A binder to this site on a bacterial ParE-like toxin domain-containing protein faces a mixed chemical problem: aliphatic and aromatic side chains lie among charged groups and exposed backbone, all of which give up water when covered. The binder here is a nanobody, and residues are numbered sequentially along each chain. All structures and effects on binding come from computation rather than experiment.

Target: MTSDTTREFRRRLAALSPDVRAYARRAYARWMRDPWHPSLQFKTIHQTLPIYSVRIGLHWRAIGVKRDDMIVWFWIGSHKHYDQKVEQLRRTQ

Starting nanobody: EVQLVESGGGLVQTGDSLRLSCAASGSTFSIDLMAWFRQAPGKQRELVARVVFGEDIKYADFAKVRFTISRDTAKQTVYLQMSSLRPEDTAVYYCAVLPGLDLYWGQGTQVTVSS

Predicted starting complex, target first:
């Protein structure tokens, strides 16, 4: 499984602290070796659409859309913002 | 903020064709995922078809042969071409897009197929 990022994802990531950017690089390196590593909590977050999330450090998550055998990451944010977005998304399932 | 406008629904007869349109407007955004859903009275909303980045297309089983999803990136528009319509296709059809984390829905367009 491969990955790519959108301009929006890169913009969001650049606005975060250097520590969070380092967490993201570490999570990406681990995901490249084993996307199903338990610490990543890589999972779908919608019943019918191919939307996935991954854990970045203790307090952050990234969200992507799967296309064939590639994940395109388009969002990164705090776990609190993520919880709100996942709740909204699940209400439309 | 994204606004969605579905159009093209209506009352048709069994065997007819219809083309639904969903135009997205608002702030500049990258539409990574576009989908059509439908909801018949008393039933749960169900996926009809979706396209990811204009390349990865999936259809529900009932739609695989009779429906075609397509996209006009120049107009930020997604279409659903429906052919060989049946009374069972009667539903409100909803467009959905995911330009960021917010999943946006239109208000729907009614499709009614009579015998």
């Amino acid at each position: 499984m491969t990955s790519d990022t959108t301009r929006e994802f890169r913009r969001r990531l650049a606005a975060l602290s250097p520590d969070v950017r380092a967490y993201a690089r570490r999570a990406y390196a681990r995901w490249m070796r084993d996307p199903w590593h338990p610490s990543l909590q890589f999972k779908t977050i919608h019943q019918t659409l191919p939307i996935y999330s991954v854990r970045i450090g203790l307090h952050w998550r990234a969200i992507g859309v799967k296309r064939d055998d590639m994940i395109v990451w388009f969002w990164i944010g705090s776990h609190k913002h993520y919880d709100q977005k996942v709740e909204q998304l699940r209400r439309t399932q | 903020e994204v606004q969605l406008v579905e159009s093209g629904g209506g009352l048709v007869q069994t065997g007819d064709s219809l083309r639904l349109s969903c135009a997205a407007s608002g702030s500049t955004f990258s539409i990574d995922l576009m989908a059509w859903f439908r909801q018949a009275p008393g039933k749960q909303r169900e996926l009809v078809a979706r396209v990811v980045f204009g390349e990865d297309i999936k259809y529900a089983d009932f739609a695989k042969v009779r429906f075609t999803i397509s996209r006009d990136t120049a107009k930020q528009t997604v279409y659903l071409q429906m052919s060989s319509l049946r009374p069972e296709d009667t539903a409100v059809y909803y467009c959905a897009v995911l330009p960021g984390l917010d999943l946006y829905w239109g208000q729907g367009t009614q499709v009614t197929v009579s015998s």

Each variant is made from the reference, the best design so far, and compared with it.

## Variant L101T

Assuming the binder acquires L101T in CDR3, the complex is predicted to be far more stable. Leu101 lies against target Ile63, Trp75 and Lys85. Thr101 keeps Trp75, exchanges Ile63 for Phe74 and makes a backbone hydrogen bond to Lys85. Elsewhere, binder Trp105 bonds to the backbone of target Arg91, binder Ile31 reaches target Thr6, and binder Leu98 leaves target Ile51. The shorter side chain probably lets the loop settle into hydrogen-bonding range. This variant becomes the reference.

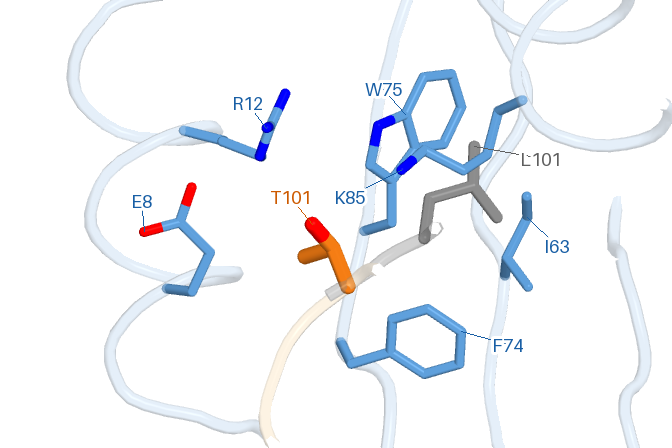
L101T, with the old side chain in gray, the new in orange, and target residues including Ile63, Phe74, Trp75 and Lys85 in blue. Only one of the repeated predictions is pictured each time, with dashes for its possible hydrogen bonds; the discussion ignores those that don't recur across predictions.

## Variant L33G

L33G in CDR1 is expected to leave the binder holding the target far less tightly. Leu33 covers target Leu49, Pro50 and Val65, whereas the glycine variant cannot be placed reliably. Lost nonpolar surface and a more flexible backbone are both plausible causes. Leu33 stays.

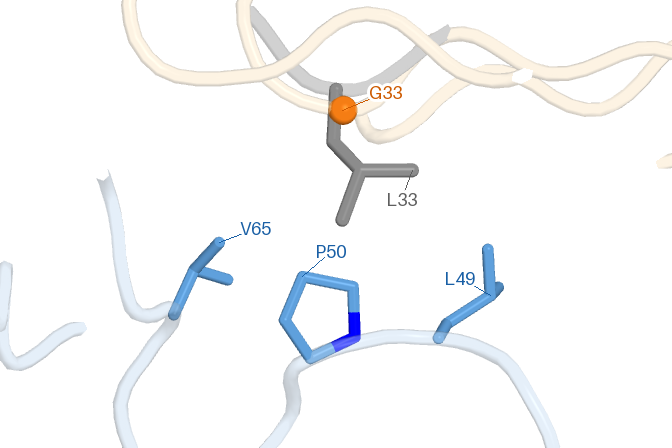
L33G, overlaid on the earlier design's pose, beside target Leu49, Pro50 and Val65.

## Variant F53G

If the binder undergoes F53G in CDR2, the complex is predicted to form more readily. Phe53 rests on target Arg67 and Val72, while Gly53 only grazes Arg67. However, binder Ile31 now meets target Val65, and binder Thr101 meets target Glu8, suggesting that removing the ring allows a better fit elsewhere. F53G is carried forward.

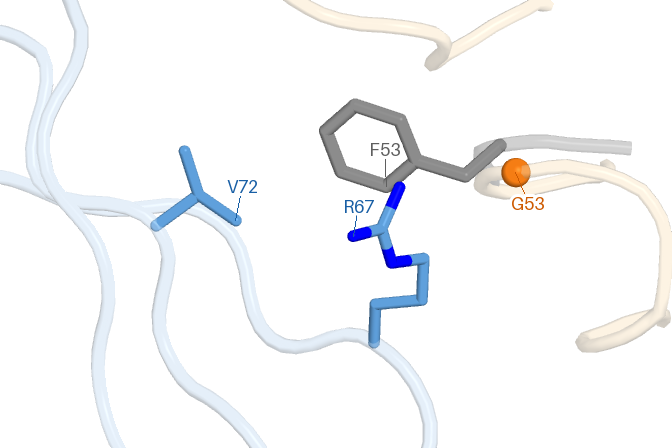
F53G beside target Arg67 and Val72.

## Variant G100N

If we introduce G100N in CDR3, predicted binding holds about steady. Glycine and asparagine alike only brush target Phe74, so the added amide appears to find no partner. The reference keeps Gly100.

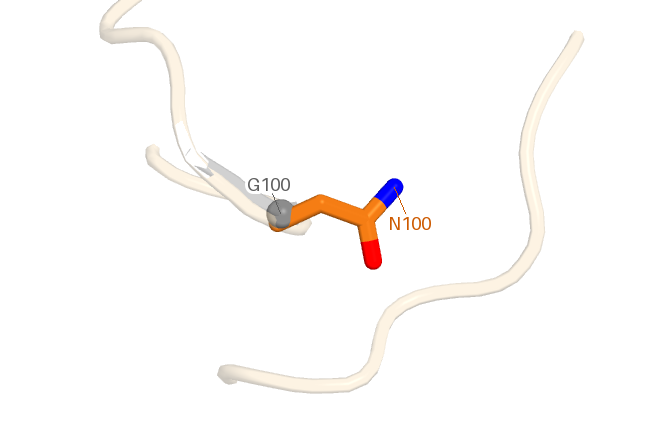
G100N, with no target residue near enough to be drawn.

## Variant F29D+D32L

Assuming CDR1 acquires F29D+D32L, the modelled complex is more stable. Neither original residue has a lasting target contact. Asp29 only skims target Arg7 and Glu8, but Leu32 nestles against Thr6, Val65, Val72 and Phe74, while binder Ile31 gives up target Thr6, Val65 and Phe74. Leucine suits this largely nonpolar patch better than a carboxylate, although its contribution is not isolated. Both replacements enter the reference.

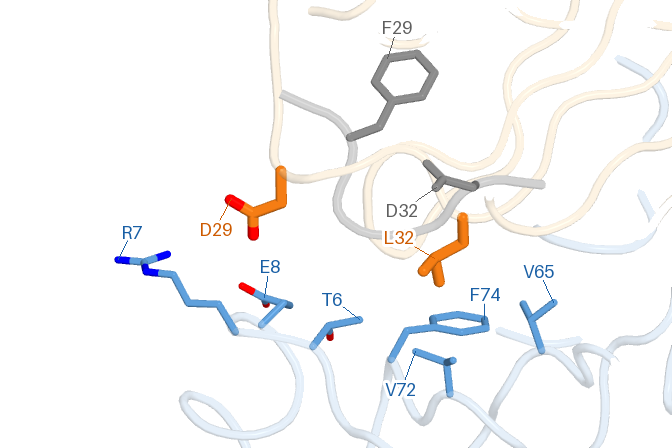
F29D+D32L with target Thr6, Arg7, Glu8, Val65, Val72 and Phe74.

## Variant D29G+L98E+G100N+D102Y

D29G+L98E+G100N+D102Y, spanning CDR1 and CDR3, is predicted to leave the target far less tightly bound. In the reference, binder Asp29 and Gly100 make only glancing contacts, Leu98 rests on target Phe74, and binder Asp102 forms a salt bridge with target Lys85. The variant yields no dependable binding geometry. A charge beside Phe74 and loss of the salt bridge could each contribute. None of these replacements is kept.

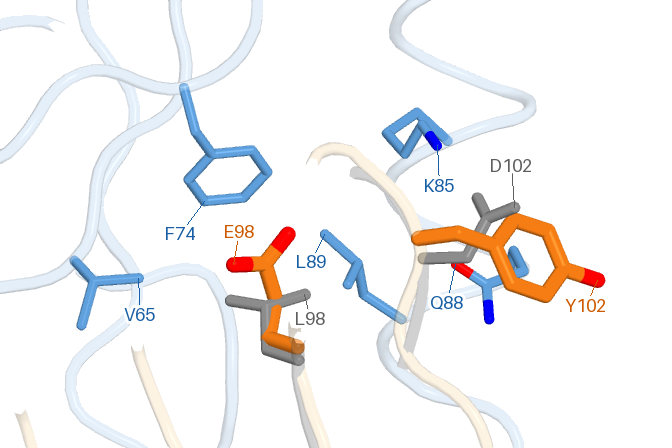
L98E and D102Y with target Val65, Phe74, Lys85, Gln88 and Leu89.

## Variant S30N+D56S+P99V+G100N

If the binder undergoes S30N+D56S+P99V+G100N, the complex is expected to form more readily. In CDR2, Asp56 bonds to the backbone of target Asp68 but brings two negative charges together. Ser56 also hydrogen-bonds to Asp68 and still lies against target Arg67, presumably without that repulsion. In CDR3, Asn100 now reaches target Glu8. Binder positions 30 and 99 have no persistent target contact before or after, and binder Leu32 loses target Val72. Charge relief is a reasonable but unisolated explanation, and the whole set is carried forward.

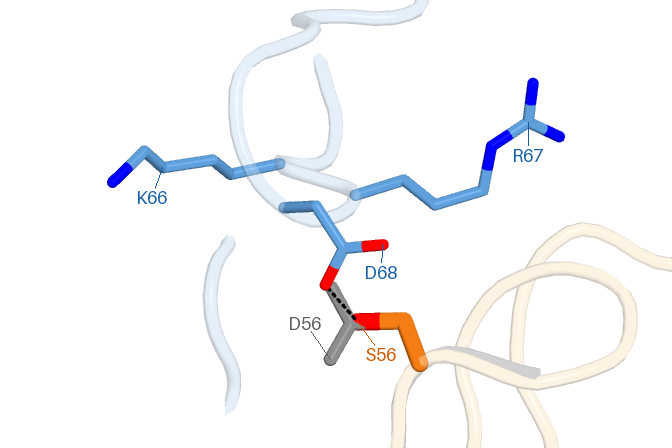
D56S beside target Lys66, Arg67 and Asp68.

## Variant T101V

If we introduce T101V in CDR3, computed binding is about unchanged. Valine, similar in shape to threonine, preserves the packing against target Phe74 and Trp75 and the backbone hydrogen bond to Lys85. The hydroxyl's own bond to Lys85 disappears, suggesting that size and shape matter more here than polarity. Thr101 remains.

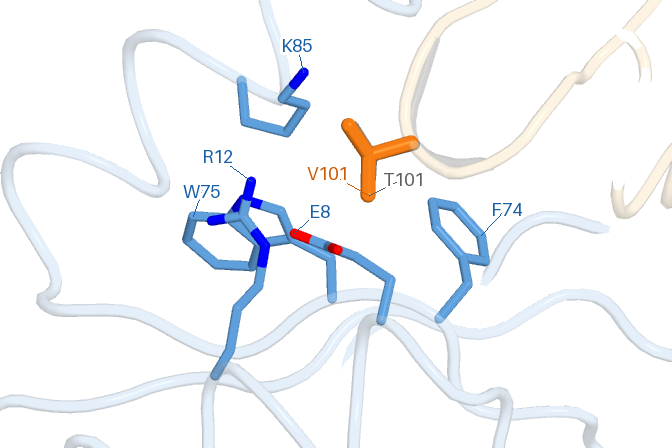
T101V with target Glu8, Arg12, Phe74, Trp75 and Lys85.

## Variant L98H+L103I

Assuming CDR3 acquires L98H+L103I, the complex is predicted to be less stable. His98 still meets target Phe74, but is more polar than leucine. Leu103 spans target Leu49 and Leu89, whereas Ile103 reaches only Leu89. Binder Ser56 also slips off target Arg67. Either the added polarity or the altered branching could be responsible, and the reference stands.

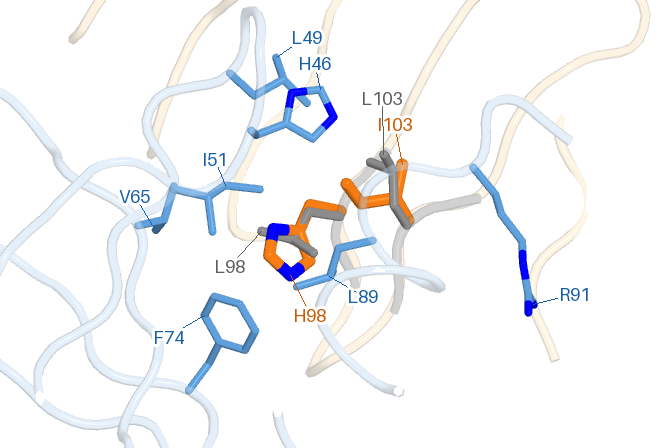
L98H+L103I among target residues including Leu49, Phe74 and Leu89.

## Variant L98T

L98T in CDR3 is expected to leave the binder holding the target less tightly. Leu98 reaches target Phe74, but Thr98 maintains no target contact. Threonine is probably too short to cover the ring from here, and Leu98 is retained.

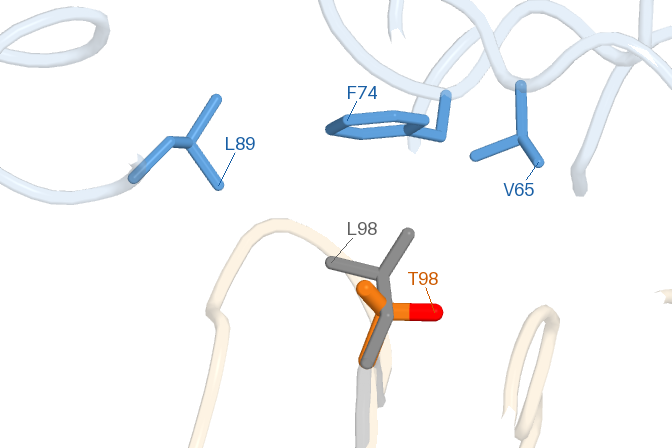
L98T with target Val65, Phe74 and Leu89.

## Variant R50Q+G53P+L98M+D102Y

If the binder undergoes R50Q+G53P+L98M+D102Y, the complex is predicted to form far less readily. In CDR2, Gln50 retains little of the packing of Arg50 against target Leu49 and Pro50, while Pro53 gains a backbone hydrogen bond to target Arg67. Binder Glu55 takes the place of Ser56 against Arg67, bringing its charge near target Asp68. In CDR3, Met98 adds target Ile51 to Phe74, and Tyr102 trades the salt bridge with target Lys85 for contact with Gln88. Lost packing and poorer electrostatics may outweigh the gains, though no single replacement can be blamed. The set is dropped.

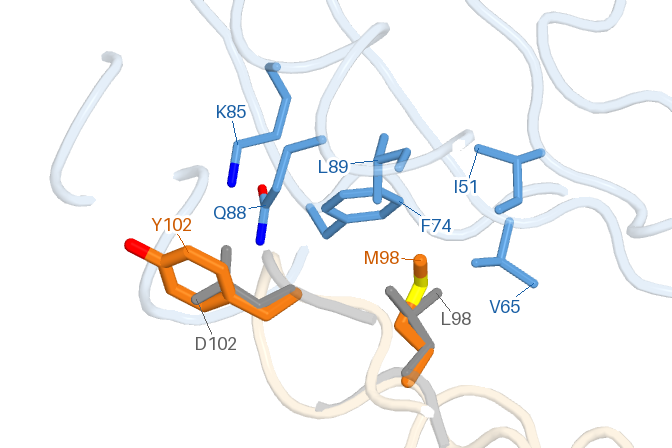
L98M and D102Y among target residues including Ile51, Phe74, Lys85 and Gln88.

## Variant T101I

If we introduce T101I in CDR3, modelled binding is far looser. Ile101 touches target Ile63, Phe74 and Lys85 but loses Trp75 and the hydrogen bonds to Lys85. In the binder framework, Arg45 loses its packing and hydrogen bond with target Thr92, and Trp105 its bond to target Arg91. Binder Leu98 returns to target Ile51. This resembles the arrangement with Leu101, suggesting that one carbon more than valine is enough to unseat the loop. Thr101 stays.

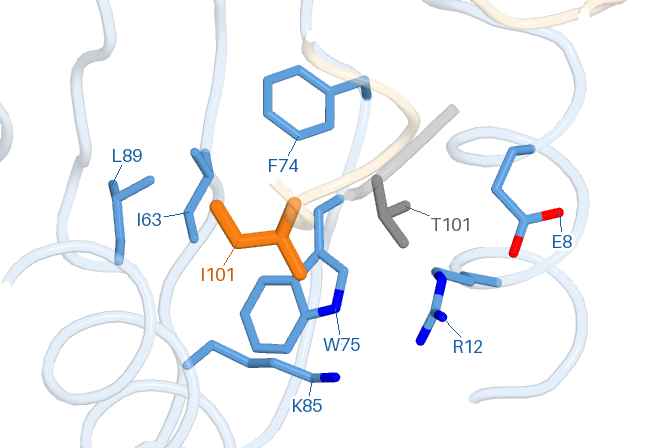
T101I among target residues including Ile63, Phe74, Trp75 and Lys85.

## Variant S56Y+L98M

Assuming the binder acquires S56Y+L98M, the computed complex is less stable. Tyr56 in CDR2 lies against target Arg67 and Asp68 without serine's hydrogen bond. Met98 in CDR3 keeps target Phe74 and adds Ile51, but binder Leu103 loses target Leu89. Either loss could matter, and neither replacement is adopted.

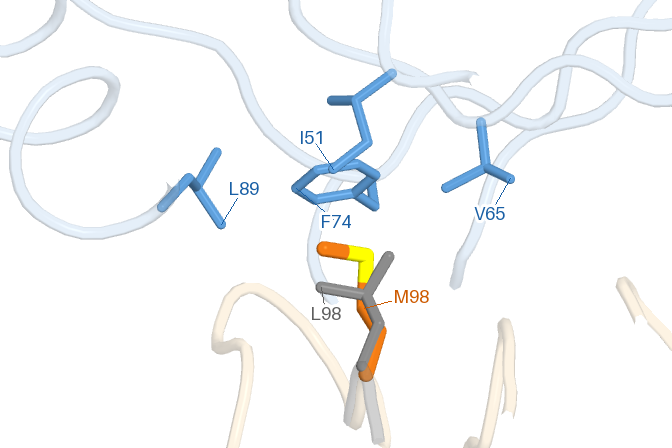
L98M with target Ile51, Val65, Phe74 and Leu89.

## Variant L103Q

L103Q in CDR3 is predicted to leave the target less tightly bound. Gln103 keeps contact with target Leu89 and bonds to the backbone of Leu89 and Arg91, but gives up Leu49. Binder Thr101 also loses its side-chain bond to target Lys85. The new bonds probably do not repay the lost packing and the cost of dehydrating an amide. Leu103 remains.

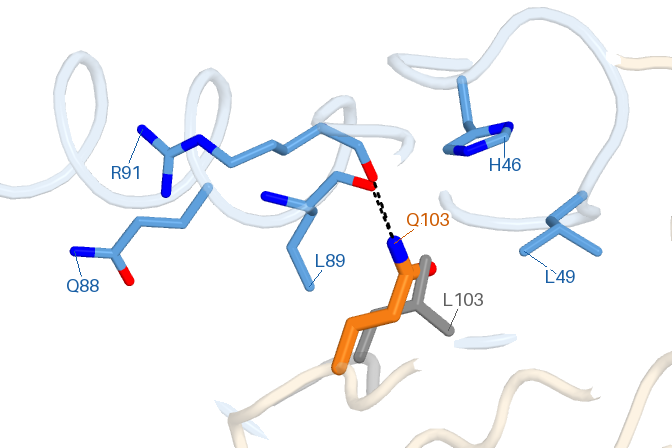
L103Q with target His46, Leu49, Gln88, Leu89 and Arg91.

## Variant L98R

If the binder undergoes L98R in CDR3, the complex is expected to form far less readily. Leu98 sits against target Phe74, but the arginine variant has no trustworthy placement from which to read contacts. A long, charged side chain is probably ill suited to this nonpolar spot. The reference is unchanged.

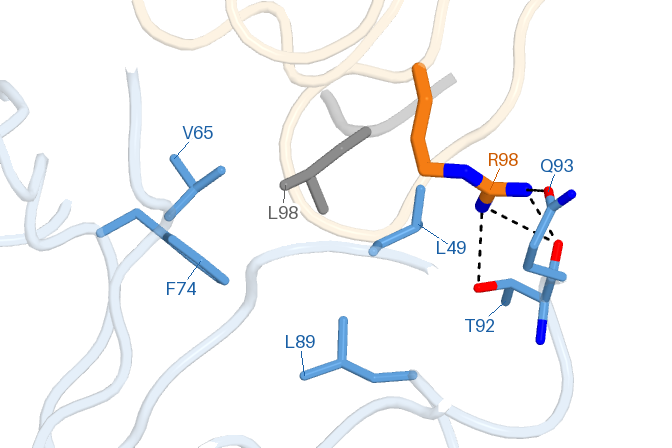
L98R among target residues including Leu49, Val65, Phe74 and Leu89.

## Variant N100S

If we introduce N100S in CDR3, predicted binding stays about level. Asn100 rests against target Glu8, whereas Ser100 only grazes Glu8 and Phe74, so that packing seems to contribute little. Asn100 is kept.

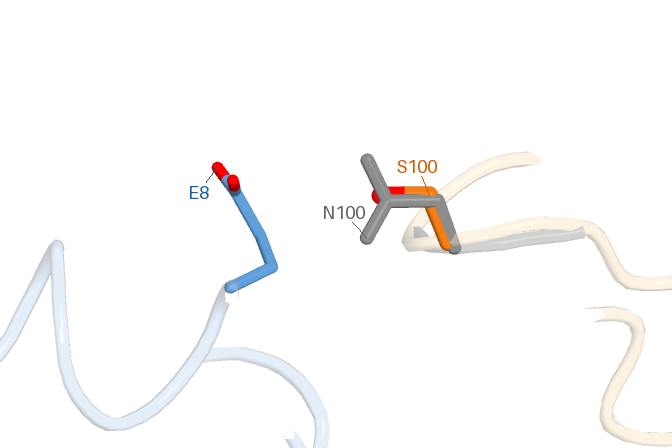
N100S beside target Glu8.

## Final design and the target's preferences

The best design carries F29D+S30N+D32L+F53G+D56S+P99V+G100N+L101T and is predicted to bind far better than the starting nanobody, with a confidently modelled interface.

Final nanobody: EVQLVESGGGLVQTGDSLRLSCAASGSTDNILLMAWFRQAPGKQRELVARVVGGESIKYADFAKVRFTISRDTAKQTVYLQMSSLRPEDTAVYYCAVLVNTDLYWGQGTQVTVSS

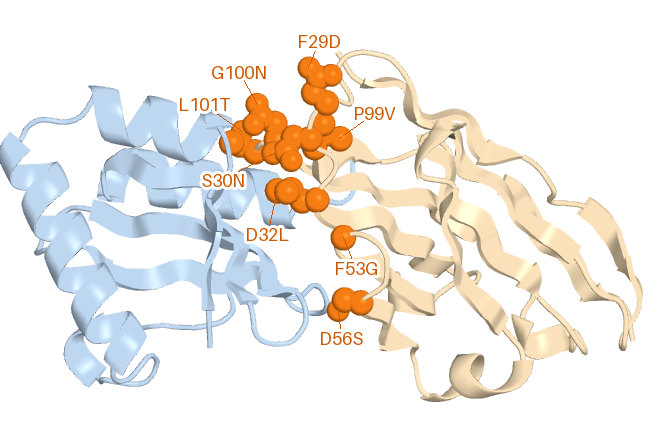
The final complex, with the target in pale blue, the binder in pale orange and side chains that differ from the start as orange spheres.

The predictions favor a nonpolar core of binder leucines: Leu32 on target Thr6, Val65 and Phe74, Leu33 on target Leu49 and Pro50, Leu98 on target Phe74, and Leu103 between target Leu49 and Leu89. At binder position 101 they favor a small branched residue, threonine or valine, that fits against target Phe74 and Trp75 and permits the backbone bond to Lys85.

Around this core, they prefer glycine to phenylalanine at binder position 53 and tolerate several small residues at 100. Evidence from combined replacements, which is less direct, supports binder Arg50 over target Leu49 and Pro50, a neutral Ser56 beside target Asp68, and Asp102 paired with target Lys85.

The predictions disfavor glycine at binder position 33, leucine or isoleucine at 101, a short polar or charged residue at 98, and glutamine at 103. Acidic side chains near target Asp68 are probably also best avoided.